# Design review: a nanobody against a DUF1318 protein

A lone tyrosine was the only aromatic residue in the site, a mostly helical surface of a DUF1318 domain-containing protein from Gammaproteobacteria. The binder was a 126-residue nanobody. All structures and binding outcomes here were computed, not measured.

Target: MSLRKVLTTALLATTLSLPVAAMSLNEAMSSLAQAKSAGLVGEMSNGYLGVVKNEGSASEIAQLINEARKKEYQALAKKNGITLNDIEKMAGQKAQEKTPAGQYININSTWKKK

Starting binder: QVQLQESGGGLVQAGGSLRLSCAASGGTDDIIRMAWFRQAPGKAREFAAGIDLMGLSPDYEDSVKGRFTISRDNAKNTMYLQMNSLKPEDTAVYYCAAIVDIDAWGGLKESDYNYWGKGTQVTVSS

In silico complex, binder last:
Amino acid sequence: MSLRKVLTTALLATTLSLPVAAMSLNEAMSSLAQAKSAGLVGEMSNGYLGVVKNEGSASEIAQLINEARKKEYQALAKKNGITLNDIEKMAGQKAQEKTPAGQYININSTWKKK
Amino acid sequence: QVQLQESGGGLVQAGGSLRLSCAASGGTDDIIRMAWFRQAPGKAREFAAGIDLMGLSPDYEDSVKGRFTISRDNAKNTMYLQMNSLKPEDTAVYYCAAIVDIDAWGGLKESDYNYWGKGTQVTVSS
């Protein structure tokens, strides 16, 4: 038996550790309402989603949407001549105000069910 | 000044689908949010769906969630409302509206919106 056959098999085994296809932004956006209703993610005062309970795709949903939110906040800040921090605070206040009863918001680093 | 023109309304049977369009023209670079409001006969005009500049986290009124999908094509300055599983209670004049004032960003109230279309009739028969 040639040593090359064993090495080739070992290299193919290491490719089995490649990650599965990541969730798309569109998939994260479609899942957000259910993730909020299930108490997995909530709205922080800085305009970004936080993970309330790290189950299922909660962390990936929050990460994808937060990256996209940041791009939107940067565009609005530039367009309106205000700081990114000001937009983030405005977005956080509006998102928490819009959060329905039974879903989570973060106030002073504490998760509260509205 | 921003001008908004709705299209795609009409008569459809319950369970059917329609796609509304709203073409924006004029100072479209100032638009930061677009929305659909609807006014059923004898009722106040109410928020149905809204979408911000990049289309993240669209807002939906509870009775349309899961059935309506709002989207926008910024290259065409056009917003869409895909309406599926239509019910007779969806019968209304549908108005396109836009926000240009950052203080009203993300708004859900009629008073938050600076510019309005003339509306398009949607009629859902039983």

Numbering is sequential along each chain, with no antibody scheme, and residues are the binder's unless assigned to the target. Each round modified the parent, the best design up to then.

## Round 1: S57V+P58V+I102V

In CDR2, S57 grazed target M29, L32 and R69, and P58 had no stable partner. In CDR3, I102 rested against target N80 and I87. The triple-valine binder was predicted to be a far weaker hit than the parent. It could not be placed reliably, so contacts could not identify the cause.

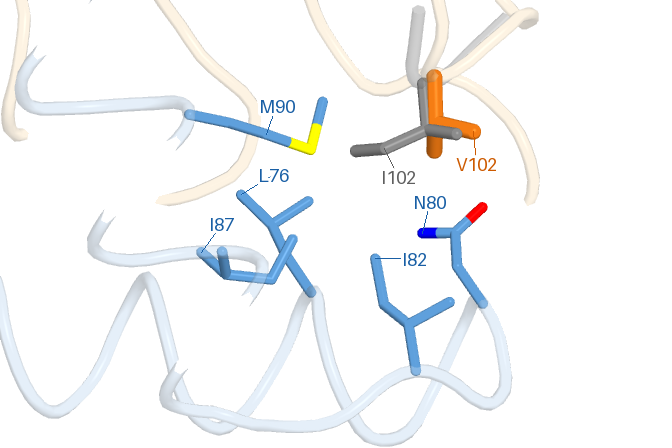
I102V laid onto the parent's pose, with the old side chain gray, the new one orange, and target L76, N80, I87 and M90 blue. Each close-up shows one of several predicted models, with close polar atoms joined by dashes; the discussion ignores those that don't recur across predictions.

## Round 2: M54H+D103Q+L108E

M54 lay against target K71 and E72, D103 brushed target M90 and K94, and L108 met target K98. In summary, the predicted change was neutral, and the parent stayed. H54 contacted target E72 and L76, Q103 had no lasting contact, and E108 formed a salt bridge with target K98. Gains and losses may have cancelled.

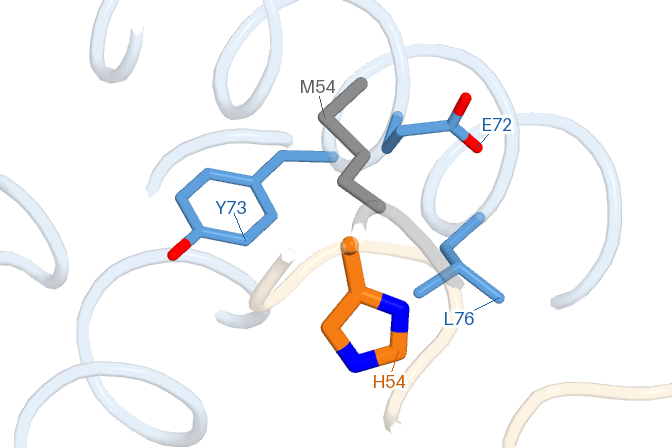
M54H in the variant's pose, with target E72, Y73 and L76.

## Round 3: I31W

I31, in CDR1, made a backbone hydrogen bond to target K79. With this substitution, the binder was expected to bind far less strongly. No credible pose emerged; the bulky indole may have disturbed the loop.

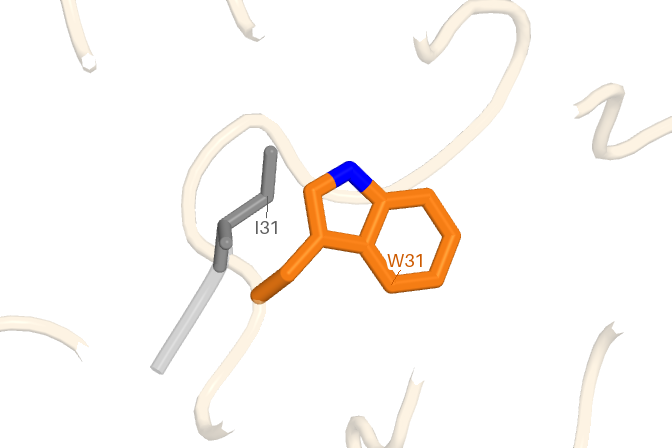
I31W, with no target residue near enough to draw.

## Round 4: D30G+G55L

D30 in CDR1 skimmed target K79, as G55 in CDR2 did target M29. For this variant, expected binding was far stronger, and it became the parent.

The pose shifted. G30 remained peripheral, while L55 packed against target R69, A91 and A95 and made a backbone hydrogen bond to that arginine. I51 also reached target M29. Leucine plausibly covered nonpolar surface that glycine could not, though neither substitution was tested alone.

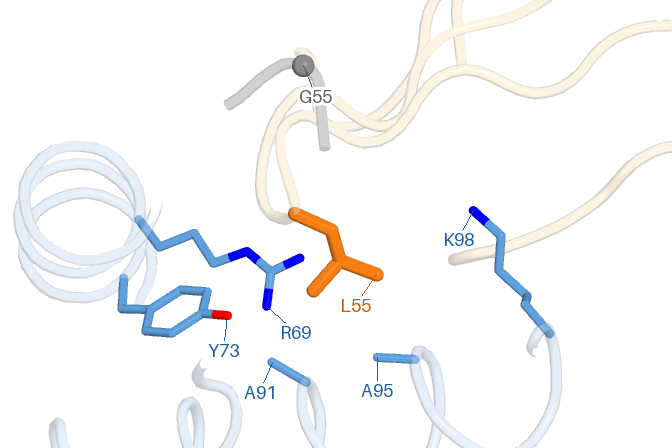
G55L in the variant's pose, with target R69, Y73, A91 and A95.

## Round 5: L56N

L56, in CDR2, sat against target M29 and A68. The asparagine binder was a weaker predicted hit than the parent. N56 touched target M29 and I65, and neighbouring L55 lost target A91. A polar amide probably suited this hydrophobic patch less well than the similarly sized leucine.

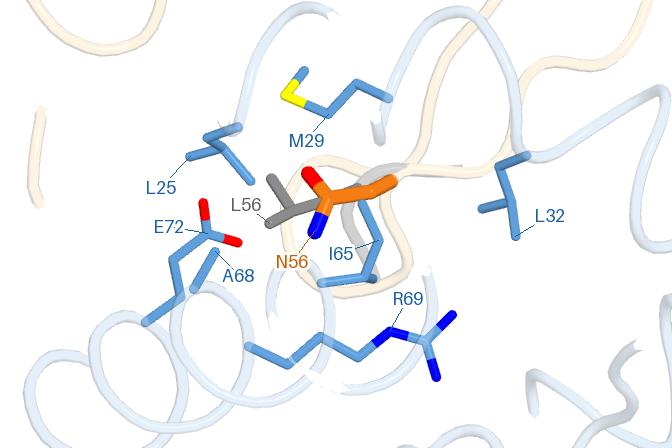
L56N with target M29, I65, A68 and R69.

## Round 6: L56G+G106N

L56 covered target M29 and A68, while G106 in CDR3 had no regular partner. The prediction amounted to a setback. G56 only grazed target M29 and L32, and I51 lost that methionine. N106 gained a backbone hydrogen bond to target K94, apparently too little to replace the missing packing.

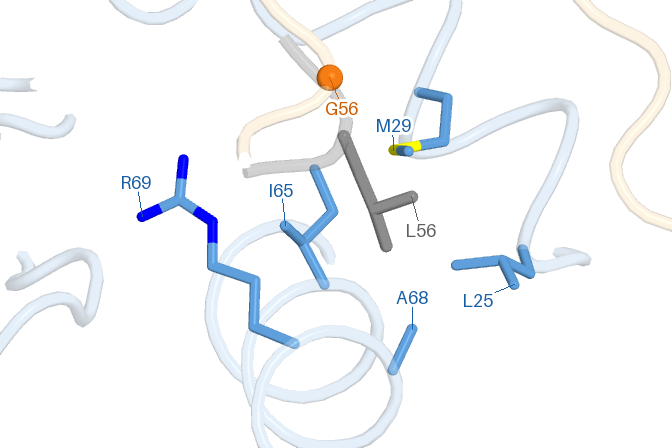
L56G with target M29, I65 and A68.

## Round 7: M54K+L55E+S57I

M54 contacted target E72 and L76, L55 spanned target R69, A91 and A95, and S57 brushed target L32 and K98. So substituted, the binder was predicted to bind much less strongly. Its placement was uncertain. Burying two new charges may have been costly, but the individual effects were unresolved.

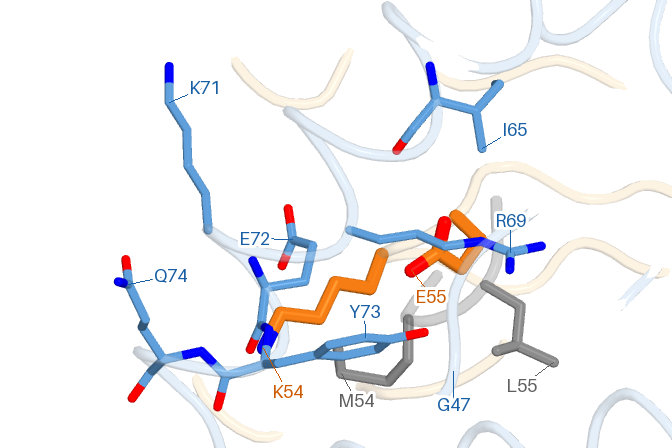
L55E+M54K laid onto the parent's pose, with target R69, K71, E72 and Y73.

## Round 8: R33Y+L55E

R33, in CDR1, sat near the like-charged target K98, and L55 lay against target R69, A91 and A95. Expected binding was far weaker than the parent's. In a shifted pose, Y33 had no stable contact, and E55 met target M29 instead of pairing with target R69. As in round 7, glutamate seemed a poor replacement for nonpolar packing, though it was never isolated.

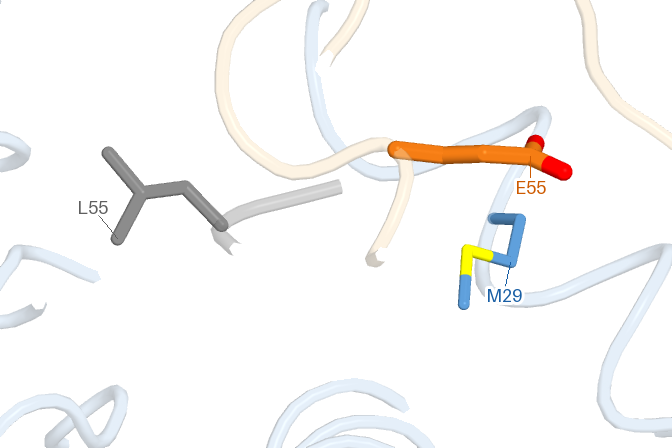
L55E in the variant's pose, with target M29.

## Round 9: L56I

The parent's L56 rested on target M29 and A68. The isoleucine binder was a stronger predicted hit and became the parent. I56 kept both contacts and added target I65 and R69, suggesting that branching nearer the backbone fitted this patch better. Target K98 lost both its salt bridge with binder D59 and its unfavorable proximity to binder R33.

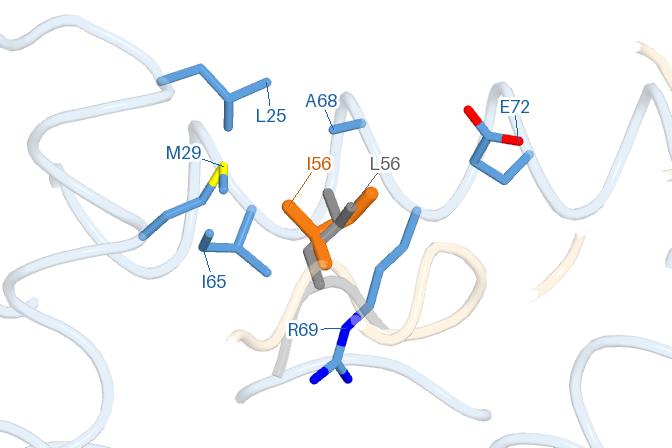
L56I with target M29, I65, A68 and R69.

## Round 10: L53Y+I102N

L53, in CDR2, lightly touched target E72, and I102 packed against target L76 and M90. Overall, this was a large predicted setback. Y53 remained marginal, N102 disengaged, and I32 lost target L76. Losing hydrophobic bulk at 102 was the likelier cause, although tyrosine could have contributed.

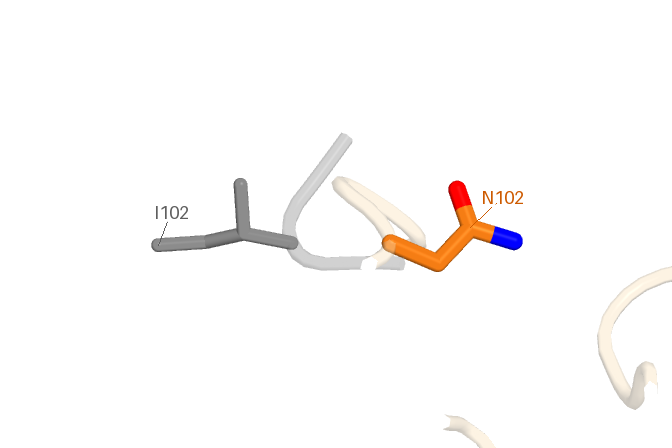
I102N in the variant's pose, with no target residue in drawing range.

## Round 11: I32T+P58L+D103Y

I32 in CDR1 contacted target L76, P58 met target M29, and D103 had no steady partner. With these substitutions, the binder was predicted to bind more strongly, and all three were carried forward.

T32 and L58 kept those contacts, while Y103 settled against target M90. D52 gained a salt bridge to target K94, and M54 reached target A91. Larger side chains beside the target's methionines may have helped, but the gain belonged to the combination.

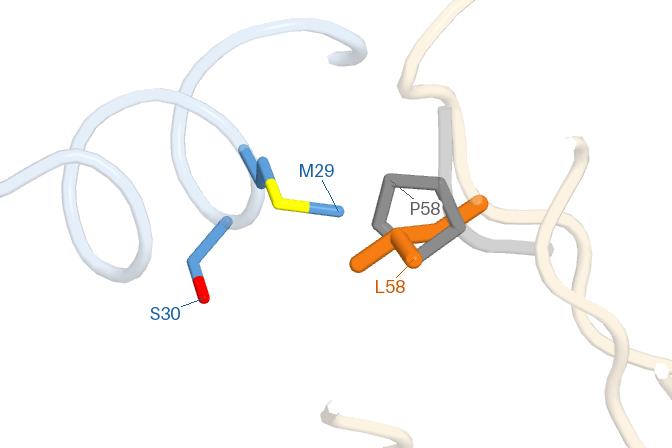
P58L with target M29 and S30.

## Round 12: L53S+A104P

L53 grazed target E72, and A104 in CDR3 grazed target K94. For this variant, modelled binding fell far below the parent's. S53 hydrogen-bonded to target E72, but P104 made no lasting contact, the pose moved, and I51 and M54 lost target M29 and A91, respectively. Proline may have constrained the loop, or the smaller serine may have loosened CDR2.

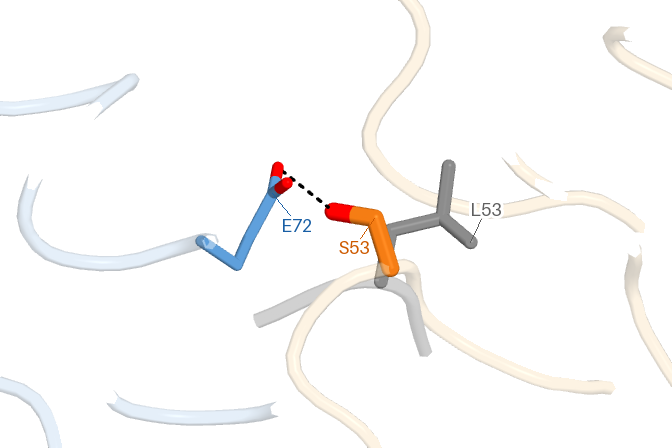
L53S with target E72.

## Round 13: I102Q

I102 now nestled among target L76, N80, I87 and M90. The glutamine binder was a far weaker predicted hit. Q102 held none of these contacts, and a new salt bridge from D101 to target K79 did not compensate. This single substitution was the clearest evidence that the pocket preferred a hydrophobic occupant.

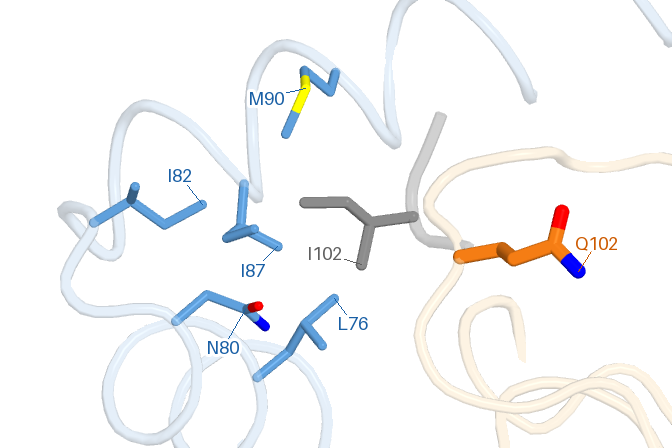
I102Q with target L76, N80, I87 and M90.

## Round 14: D52Q+W105L

D52 in CDR2 paired with target K94, and W105 in CDR3 lay across target Q93, K94 and E97. The computed result was a setback. Q52 lost contact, L105 met target K94 and K98, and L55 parted from target A91 and K94. Either the missing charge or the missing ring could have been responsible.

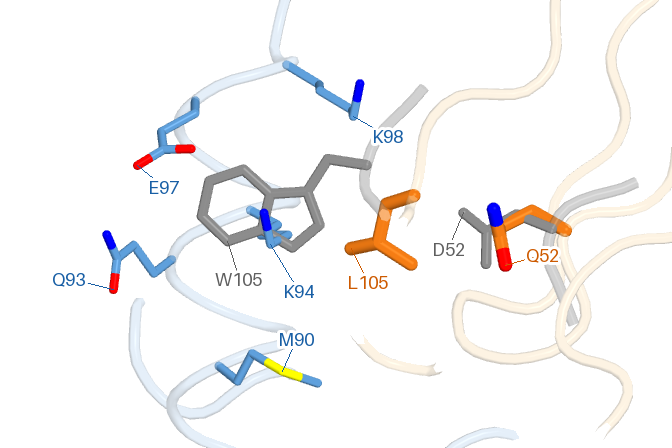
W105L+D52Q with target Q93, K94, E97 and K98.

## Round 15: L53I

L53 only skimmed target E72. With isoleucine there, the binder was expected to bind about as strongly, and the parent stayed. I53 packed against target E72, but nonpolar contact with a charged residue probably offered little.

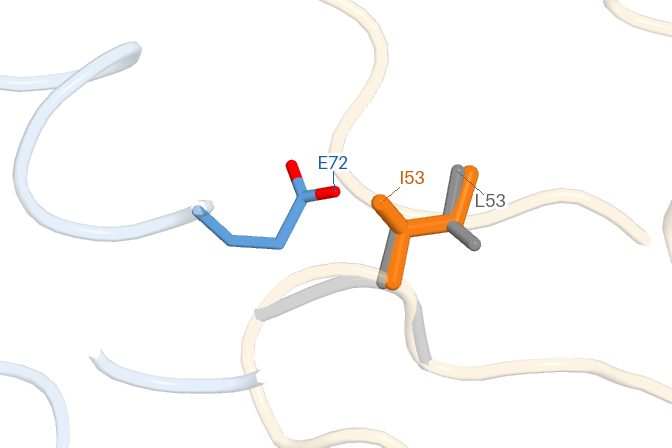
L53I with target E72.

## Round 16: I56G+I102L

I56 covered target M29, I65, A68 and R69, and I102 contacted target L76, N80, I87 and M90. Expected binding was weaker than the parent's. L102 retained its predecessor's partners, whereas G56 merely brushed target M29, L32 and I65. As in round 6, removing the side chain at 56 was the likelier cause.

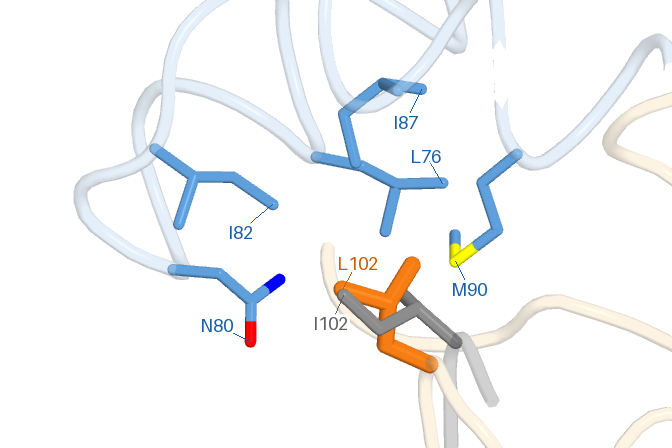
I102L with target L76, N80, I87 and M90.

## Round 17: D29E+Y103K+W105T

D29 in CDR1 formed a salt bridge with target K79, Y103 met target M90, and W105 covered target Q93, K94 and E97. This binder was predicted to be a comparable hit, and the parent was kept. E29 only grazed target L76, K103 still packed against target M90, and T105 brushed target K94 and K98. A new backbone hydrogen bond from A104 to target K94 may have offset the losses.

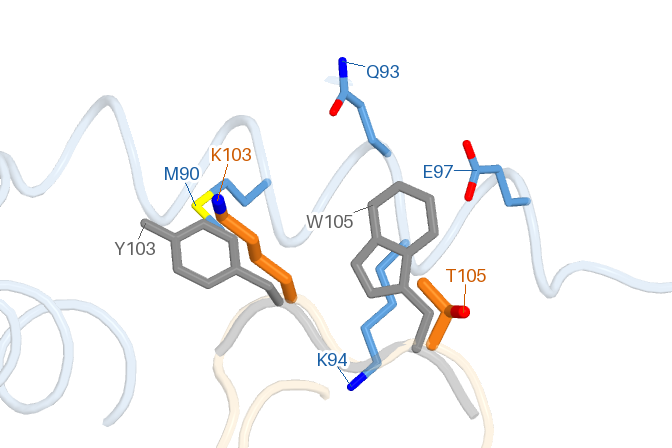
W105T+Y103K with target M90, Q93, K94 and E97.

## The final design and the target's preferences

The best design came from round 11 and carried D30G+I32T+G55L+L56I+P58L+D103Y. Its interface was modelled with confidence, and its predicted binding was far stronger than the starting binder's.

Final binder: QVQLQESGGGLVQAGGSLRLSCAASGGTDGITRMAWFRQAPGKAREFAAGIDLMLISLDYEDSVKGRFTISRDNAKNTMYLQMNSLKPEDTAVYYCAAIVDIYAWGGLKESDYNYWGKGTQVTVSS

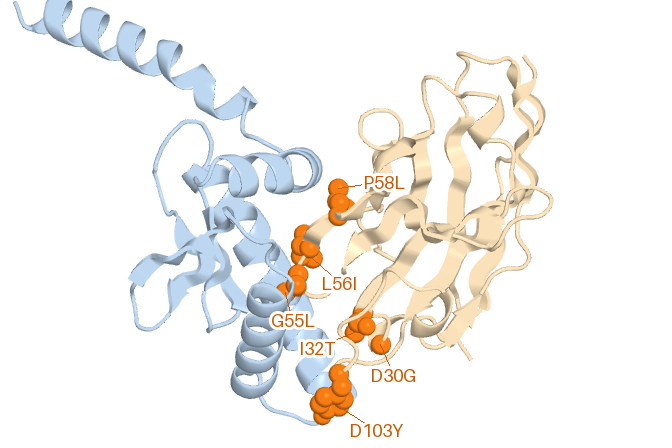
The final complex, with the target pale blue, the binder pale orange, and side chains changed from the start as orange spheres.

The predictions favored three aliphatic anchors: leucine at 55 against target R69, A91, K94 and A95; isoleucine at 56 against target M29, I65, A68 and R69; and isoleucine at 102 among target L76, N80, I87 and M90. Leucine at 102 kept the same contacts but was not tested alone. I51, M54 and L58 extended the nonpolar surface, and D52's salt bridge to target K94 appeared worth keeping. Positions 29, 103 and 105 tolerated a joint change, and 53 accepted isoleucine.

The predictions disfavored tryptophan at 31, asparagine at 56 and glutamine at 102, each tested alone. Combinations also argued against glutamate at 55, glycine at 56 and asparagine at 102. New hydrogen bonds or salt bridges did not rescue predicted binding once an anchor was lost.